Client: What surface of the target does this binder cover?

Consultant: It starts across exposed loops and an adjoining helix, with its tail in a pocket of charged, aromatic and aliphatic side chains. The target is a Staphylococcaceae dephospho-CoA kinase/protein folding accessory domain-containing protein. Every structure and effect here comes from computational prediction, not measurement.

Client: Here is the target: MDSVQVVPYNSIWQHLFLEEKKYLQSLLKEHSVNIEHIGSTAIPGLSAKPIIDILMVVKDSETIDEFTEELSALGYENEGERGVIGNRYFKKYNQFGEVSHHLHIYDEGSPHITRLISFREYLRNFNGERERYSQLKHHLALDFPANSNEYYQGKDSMIKEFEKKANKWYMNTKDIATNH

And the starting 73-residue minibinder: MELSPRARRKIVRYAKRYLYEFYRDGDISEDALREYLAIVEGENFDAIYEVFSKLSDLFFEKQDKEFYRSQYD

Backbone model:
Amino acid sequence: MDSVQVVPYNSIWQHLFLEEKKYLQSLLKEHSVNIEHIGSTAIPGLSAKPIIDILMVVKDSETIDEFTEELSALGYENEGERGVIGNRYFKKYNQFGEVSHHLHIYDEGSPHITRLISFREYLRNFNGERERYSQLKHHLALDFPANSNEYYQGKDSMIKEFEKKANKWYMNTKDIATNH
Amino acid sequence: MELSPRARRKIVRYAKRYLYEFYRDGDISEDALREYLAIVEGENFDAIYEVFSKLSDLFFEKQDKEFYRSQYD
């Protein structure tokens, strides 16, 4: 599992997300507050590995544990609480054993919701930054075609840069739009 | 912040869990733990949330880089 495949943005990714959202909404119903497409495949014009990243905001992530068998029936493997207290993480695999979807479940009020949404919105709205990120990904994929660790490590600095810029920009935009 | 009373109580519970894990791991002193607990157990939710958010970010940066990266695939 060291192959790195970065491909140009594909508009089918939006349709794949919307299809998955329907399944998740039908299953979780009132337990989910919001289901968002996140990550690189949620950003038109951004080259990415073809993985559909999903943010699900819920009222109580601990109740999601009761849906483990139902999520498994949709193809999701329960990875439990990973990296953030109170979250839940699931992976879904395609018929070739490759990860096709990541499901990130956070409680309302988690600061990581804003982190993920602001990053997406920033790159949706700033073409130059999006192009810079696409170029980095392609270069890293060429330099490390069989070493996913080196590919991901090469992105860390730019992702952290974008997180800071996105949060500042997004908070300022929200404050202006709220108008007091 | 417009969070339900239930969500607010959960944030307090998670903030305490972060604090005790940081203390147990040696990342914060006993004095720091006491100071933060006083805030988290207080009545100023904005201050509670600020502490919770800071701890959540520090915990996240400390954790498995593979998971961090998976959110930005």

Would changing the binder with Q63M, F67Q and S70A raise or lower binding?

Consultant: Lower it, the prediction says. Binder position 67 loses its ring and its contact with target G83, and position 70 loses a backbone hydrogen bond to target H102. No single change can be blamed. The start remains the working design, on which each step builds.

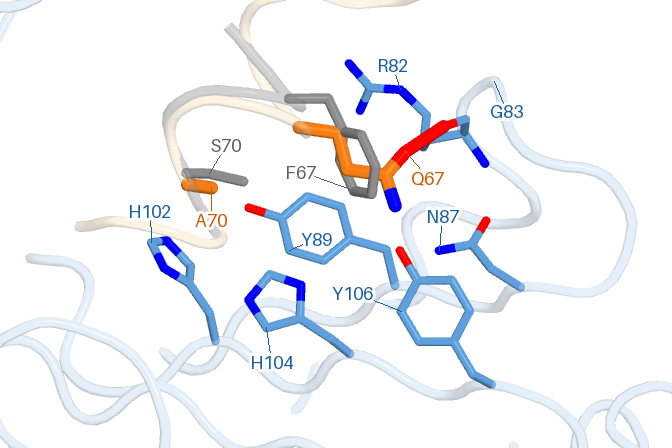
F67Q and S70A near target R82, Y89 and H102, with old side chains gray, new ones orange and target residues blue. The close-ups each come from a single predicted structure, whose polar contacts are dashed; the description keeps to bonds found in a majority of the models.

Client: Your verdict on D73N: tighter, looser or the same?

Consultant: About the same predicted binding, so D73 stays. The amide replaces repulsion from target D53 with a hydrogen bond, but bonds to target S40 and H102 disappear, perhaps cancelling the benefit.

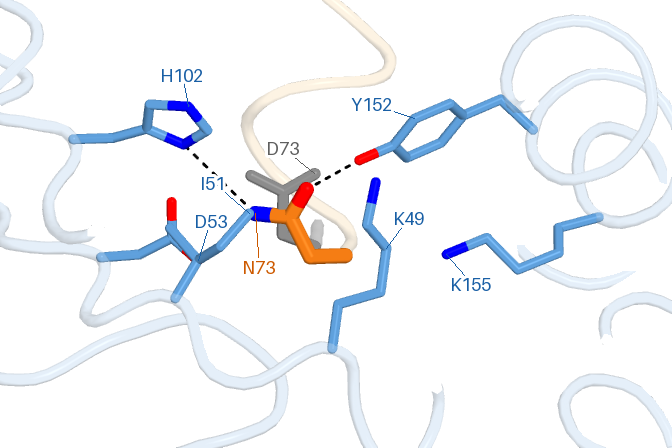
D73N near target D53, H102 and Y152.

Client: Which way does affinity move with L3H?

Consultant: Downward, as modelled. Leucine rests against target G109, whereas the more polar histidine finds no lasting partner.

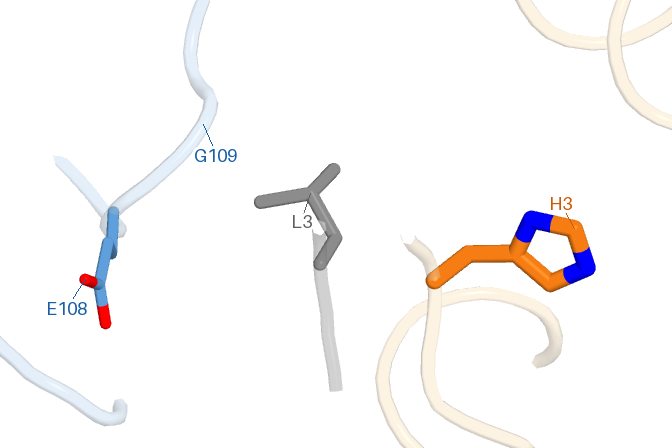
L3H near target E108 and G109.

Client: Briefly, what about L3S, K10Y and D73L?

Consultant: They greatly impair predicted binding. Binder K10 can no longer form salt bridges with target D60 and D107, and leucine cannot supply D73's side-chain hydrogen bonds. With no reliable placement for the binder, these are only possible causes.

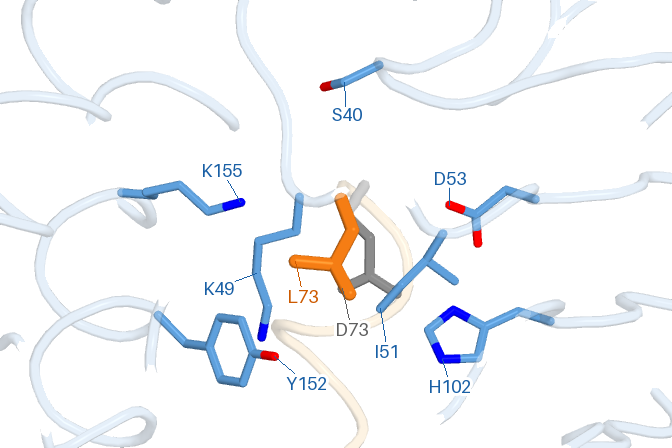
D73L near target S40, D53 and H102.

Client: How would binding shift with L3Y?

Consultant: It is expected to weaken. Tyrosine only grazes target G109, and binder F52 loses contact with target P111. Leucine seems to fit here better than either ring.

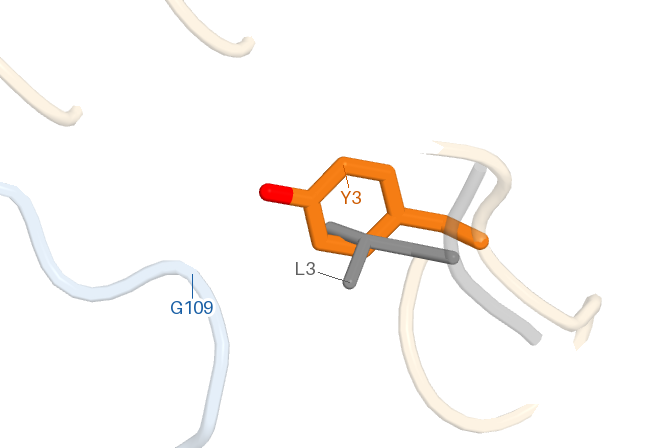
L3Y near target G109, with the old binder overlaid on the new pose.

Client: True or false: R13M, F52V and F67Y would boost affinity.

Consultant: False; predicted affinity falls sharply. Binder Y67 gains hydrogen bonds to target N87, H104 and Y106. However, methionine gives up the salt bridge to target E62, and the smaller valine loses target P111. The losses may outweigh the new bonds.

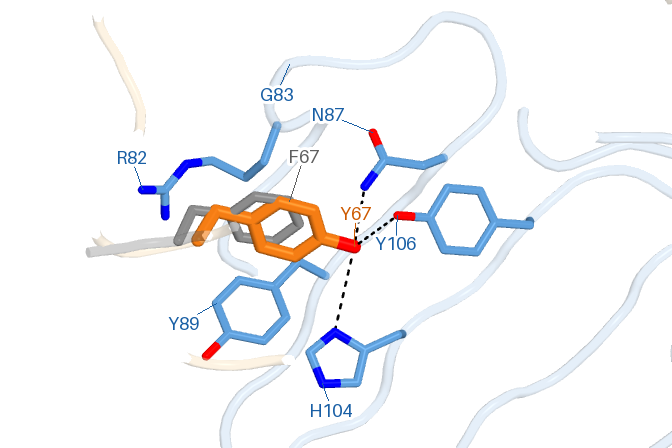
F67Y near target N87, H104 and Y106.

Client: Would I11M, S56F and E66D raise or lower binding?

Consultant: Raise it, by prediction, and all three enter the working design. Binder position 56 trades a hydrogen bond to target H112 for packing against target R115, E163 and N167. The binder shifts, losing salt bridges to target E62 and E81, while its Y18 now bonds to H112. Binder M11 and D66 make only glancing contact, so the broad ring is a plausible cause, though it is not isolated.

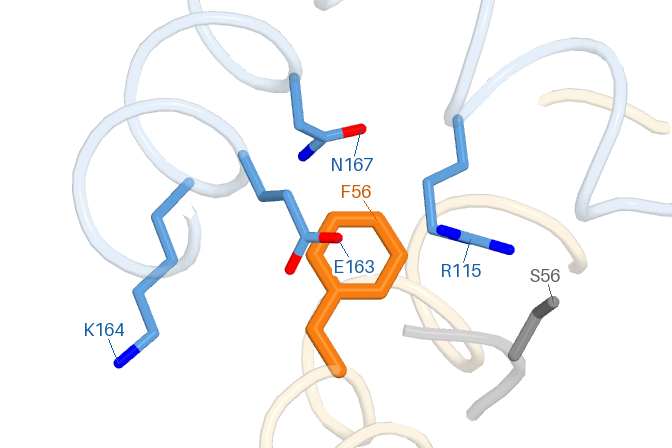
S56F near target R115, E163 and N167, with the old binder overlaid on the new pose.

Client: Tighter, looser or the same with S70A, Q71D and D73N?

Consultant: Much looser, as computed. Alanine lacks the hydroxyl that bonds to target Y89. Binder Q71 bonds to target Y106 and R115, whereas the shorter aspartate loses both and puts negative charge near target D53.

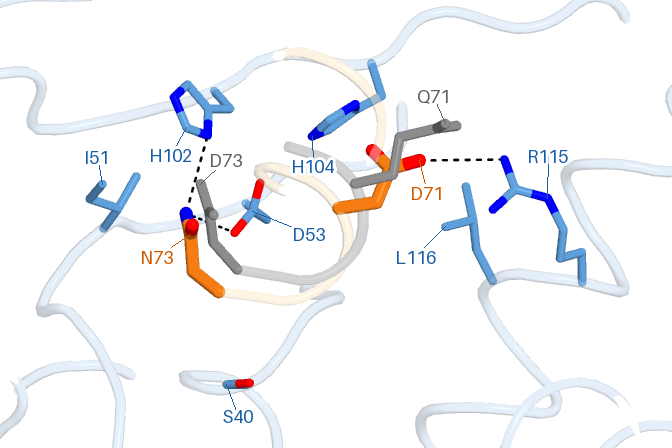
D73N and Q71D near target D53, H104 and R115.

Client: Where does affinity go with M1W, Y72V and D73I?

Consultant: Steeply downward in the prediction. Valine still touches target F119 and I159 but cannot make tyrosine's hydrogen bonds to target R115 and E163. Isoleucine loses the bond to target Y152, and tryptophan the contact with target K174. Hydrophobic contact alone seems insufficient in this pocket.

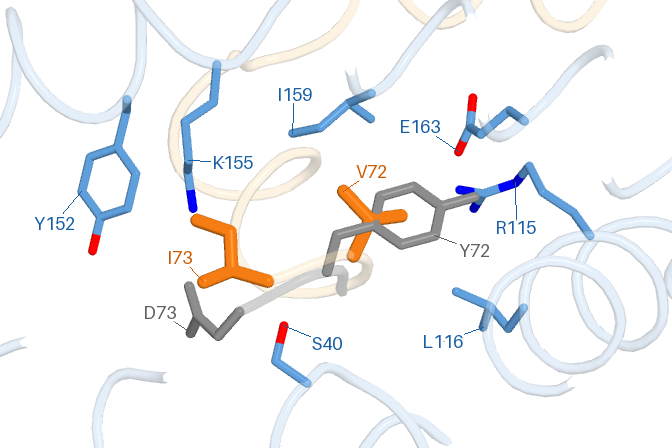
D73I and Y72V near target R115, Y152 and E163.

Client: In brief, F67Q, Q71E and D73N?

Consultant: They badly impair modelled binding. Binder E71 keeps its packing and forms a salt bridge with target R115, but Q67 loses the ring's contacts with target R82, V84 and H104. That lost packing may be the main cost.

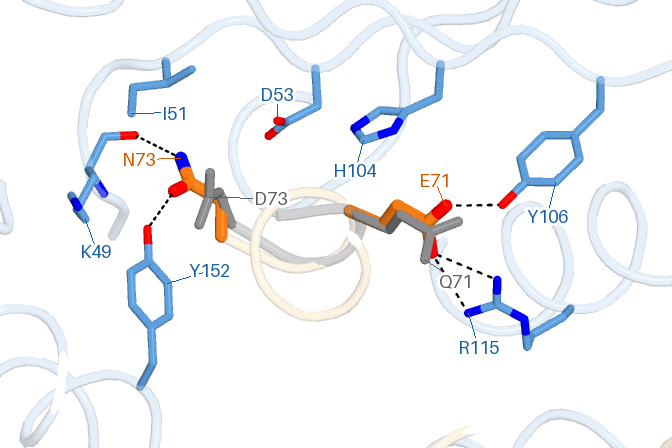
D73N and Q71E near target Y106, R115 and Y152.

Client: How would binding respond to S53I, F67Q and Y72A?

Consultant: It is predicted to weaken greatly. The changes remove two rings from the pocket and a serine that bonds to target N167. The binder's position becomes too uncertain to describe new contacts.

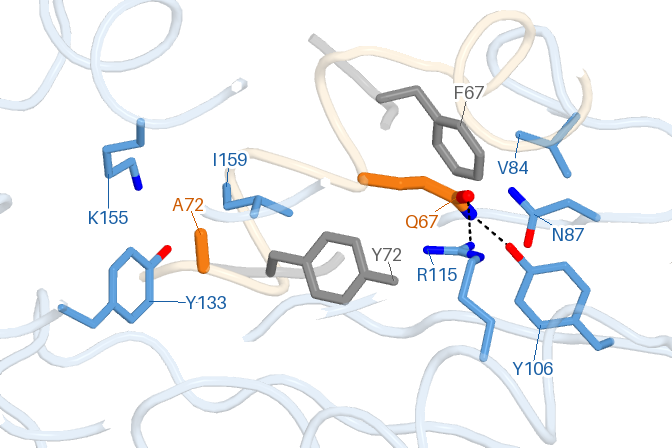
Y72A and F67Q near target V84, R115 and I159.

Client: True or false: Y18S, F60I and Q71F would increase affinity.

Consultant: False; computed affinity drops a long way. In the working design, Y18 lies against target I85, F60 meets target D156 and K160, and Q71 makes hydrogen bonds that phenylalanine cannot. Any could matter, since no dependable bound arrangement emerges.

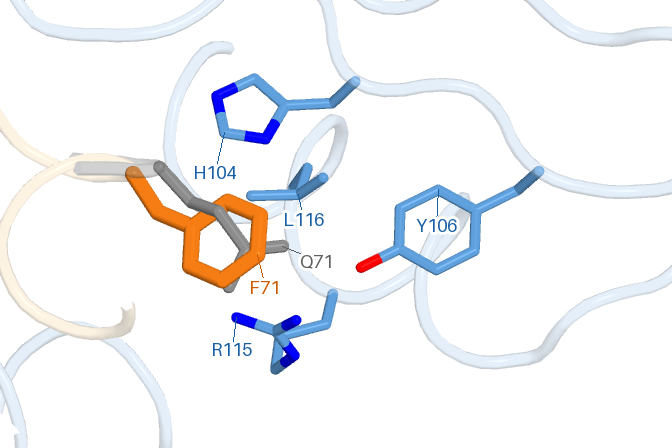
Q71F near target H104, Y106, R115 and L116.

Client: Should A7G, Y49F and F56Y raise or lower binding?

Consultant: Raise it, as modelled, so the working design takes all three. Binder Y56 keeps the same packing partners, G7 only brushes target E108 and G109, and F49 holds target T114 and M171 while losing other contacts. Binder Y18 gains target P111, but the contacts offer no clear explanation.

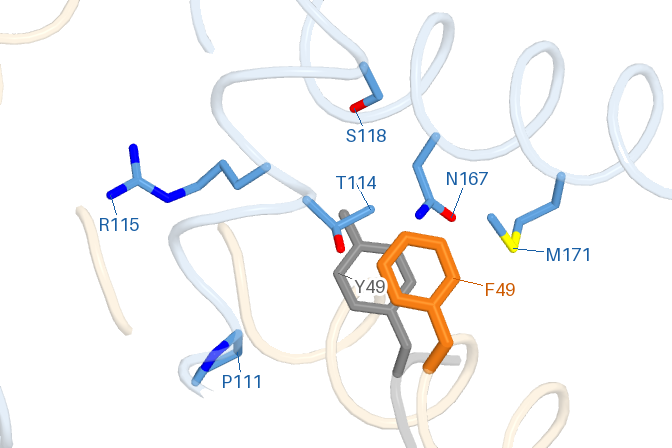
Y49F near target T114, R115 and M171.

Client: What is the verdict on S4H, Y14T and Q71I?

Consultant: Far looser predicted binding. Threonine loses tyrosine's broad contact around target I85, G86 and D107. Isoleucine still packs against target H104 and L116 but lacks glutamine's hydrogen bonds, and histidine loses serine's bond to target E108.

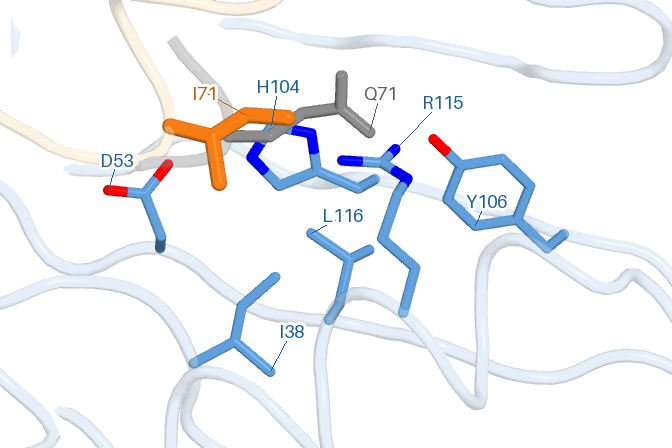
Q71I near target H104, Y106, R115 and L116.

Client: Which direction does affinity take with Y14K?

Consultant: Sharply downward, by computation, and this time one change is responsible. Lysine might seem a match for target D107, yet no trustworthy pose results. Tyrosine's flat ring and its hydrogen bond to D107 probably matter, which also fits the threonine result.

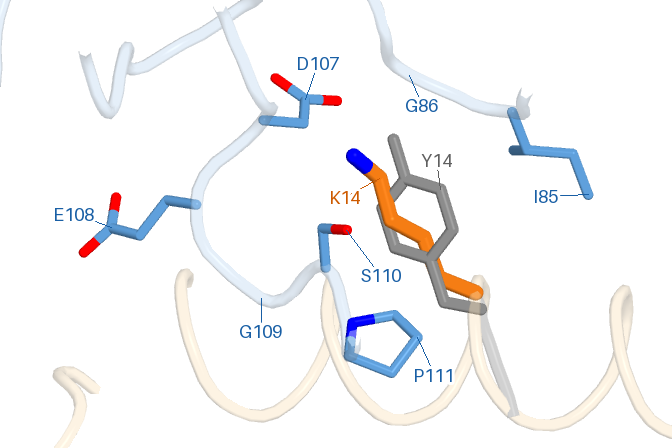
Y14K near target I85, G86 and D107, with the variant overlaid on the earlier pose.

Client: Briefly, M11R, Q63M and D73N?

Consultant: Essentially no predicted effect, so none is kept. Arginine settles against target G109, and methionine touches target V84 as glutamine does. Asparagine again bonds to target D53 while losing target S40.

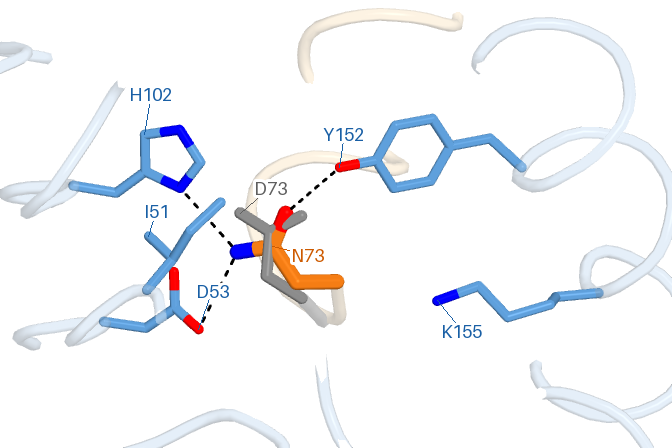
D73N near target D53, H102 and Y152.

Client: How would binding shift with F49Y?

Consultant: It is expected to strengthen, and tyrosine returns to the working design. Both rings lie against target T114 and M171, so those contacts don't explain the gain. The reversal suggests that the earlier improvement comes from A7G, F56Y or both.

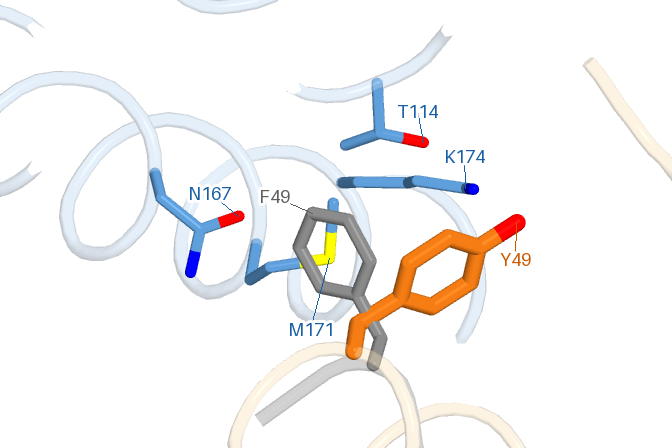
F49Y near target T114, N167 and M171.

Client: Which design is best overall?

Consultant: This one, with A7G, I11M, S56Y and E66D, is predicted to bind far better than the start: MELSPRGRRKMVRYAKRYLYEFYRDGDISEDALREYLAIVEGENFDAIYEVFSKLYDLFFEKQDKDFYRSQYD

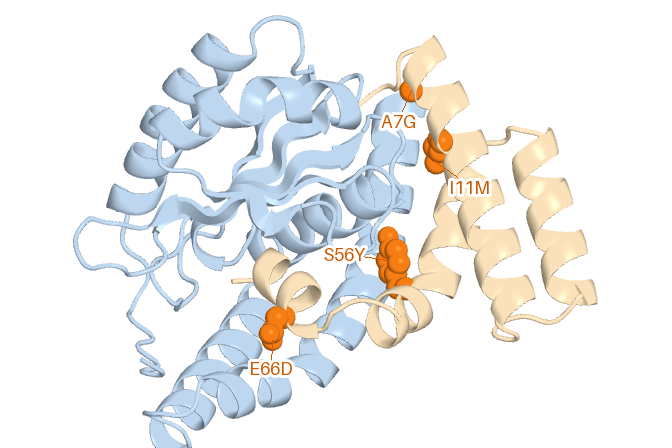
The final complex, with the target pale blue, the binder pale orange and side chains that differ from the start as orange spheres.

Client: So what does this target want from a binder?

Consultant: The predictions favor aromatic packing combined with well-placed hydrogen bonds. Single changes support tyrosine at binder position 14, against target I85 and D107, and at 49, against target T114 and M171. A ring at 56, along target R115, E163 and N167, also appears favorable.

In the pocket, they favor binder F67 for packing, S70 for bonding to target Y89, Q71 for reaching target Y106 and R115, and Y72 for both packing and bonding to target R115 and E163. That evidence comes from combined changes, so individual shares are uncertain. Binder position 73 accepts aspartate or asparagine.

They argue against removing the rings at binder positions 14, 67 and 72, making 71 acidic or hydrophobic, or making 73 hydrophobic. In the starting pose, they also prefer leucine to histidine or tyrosine at 3. A new hydrogen bond or salt bridge is no assurance of better predicted binding when existing packing is lost alongside it.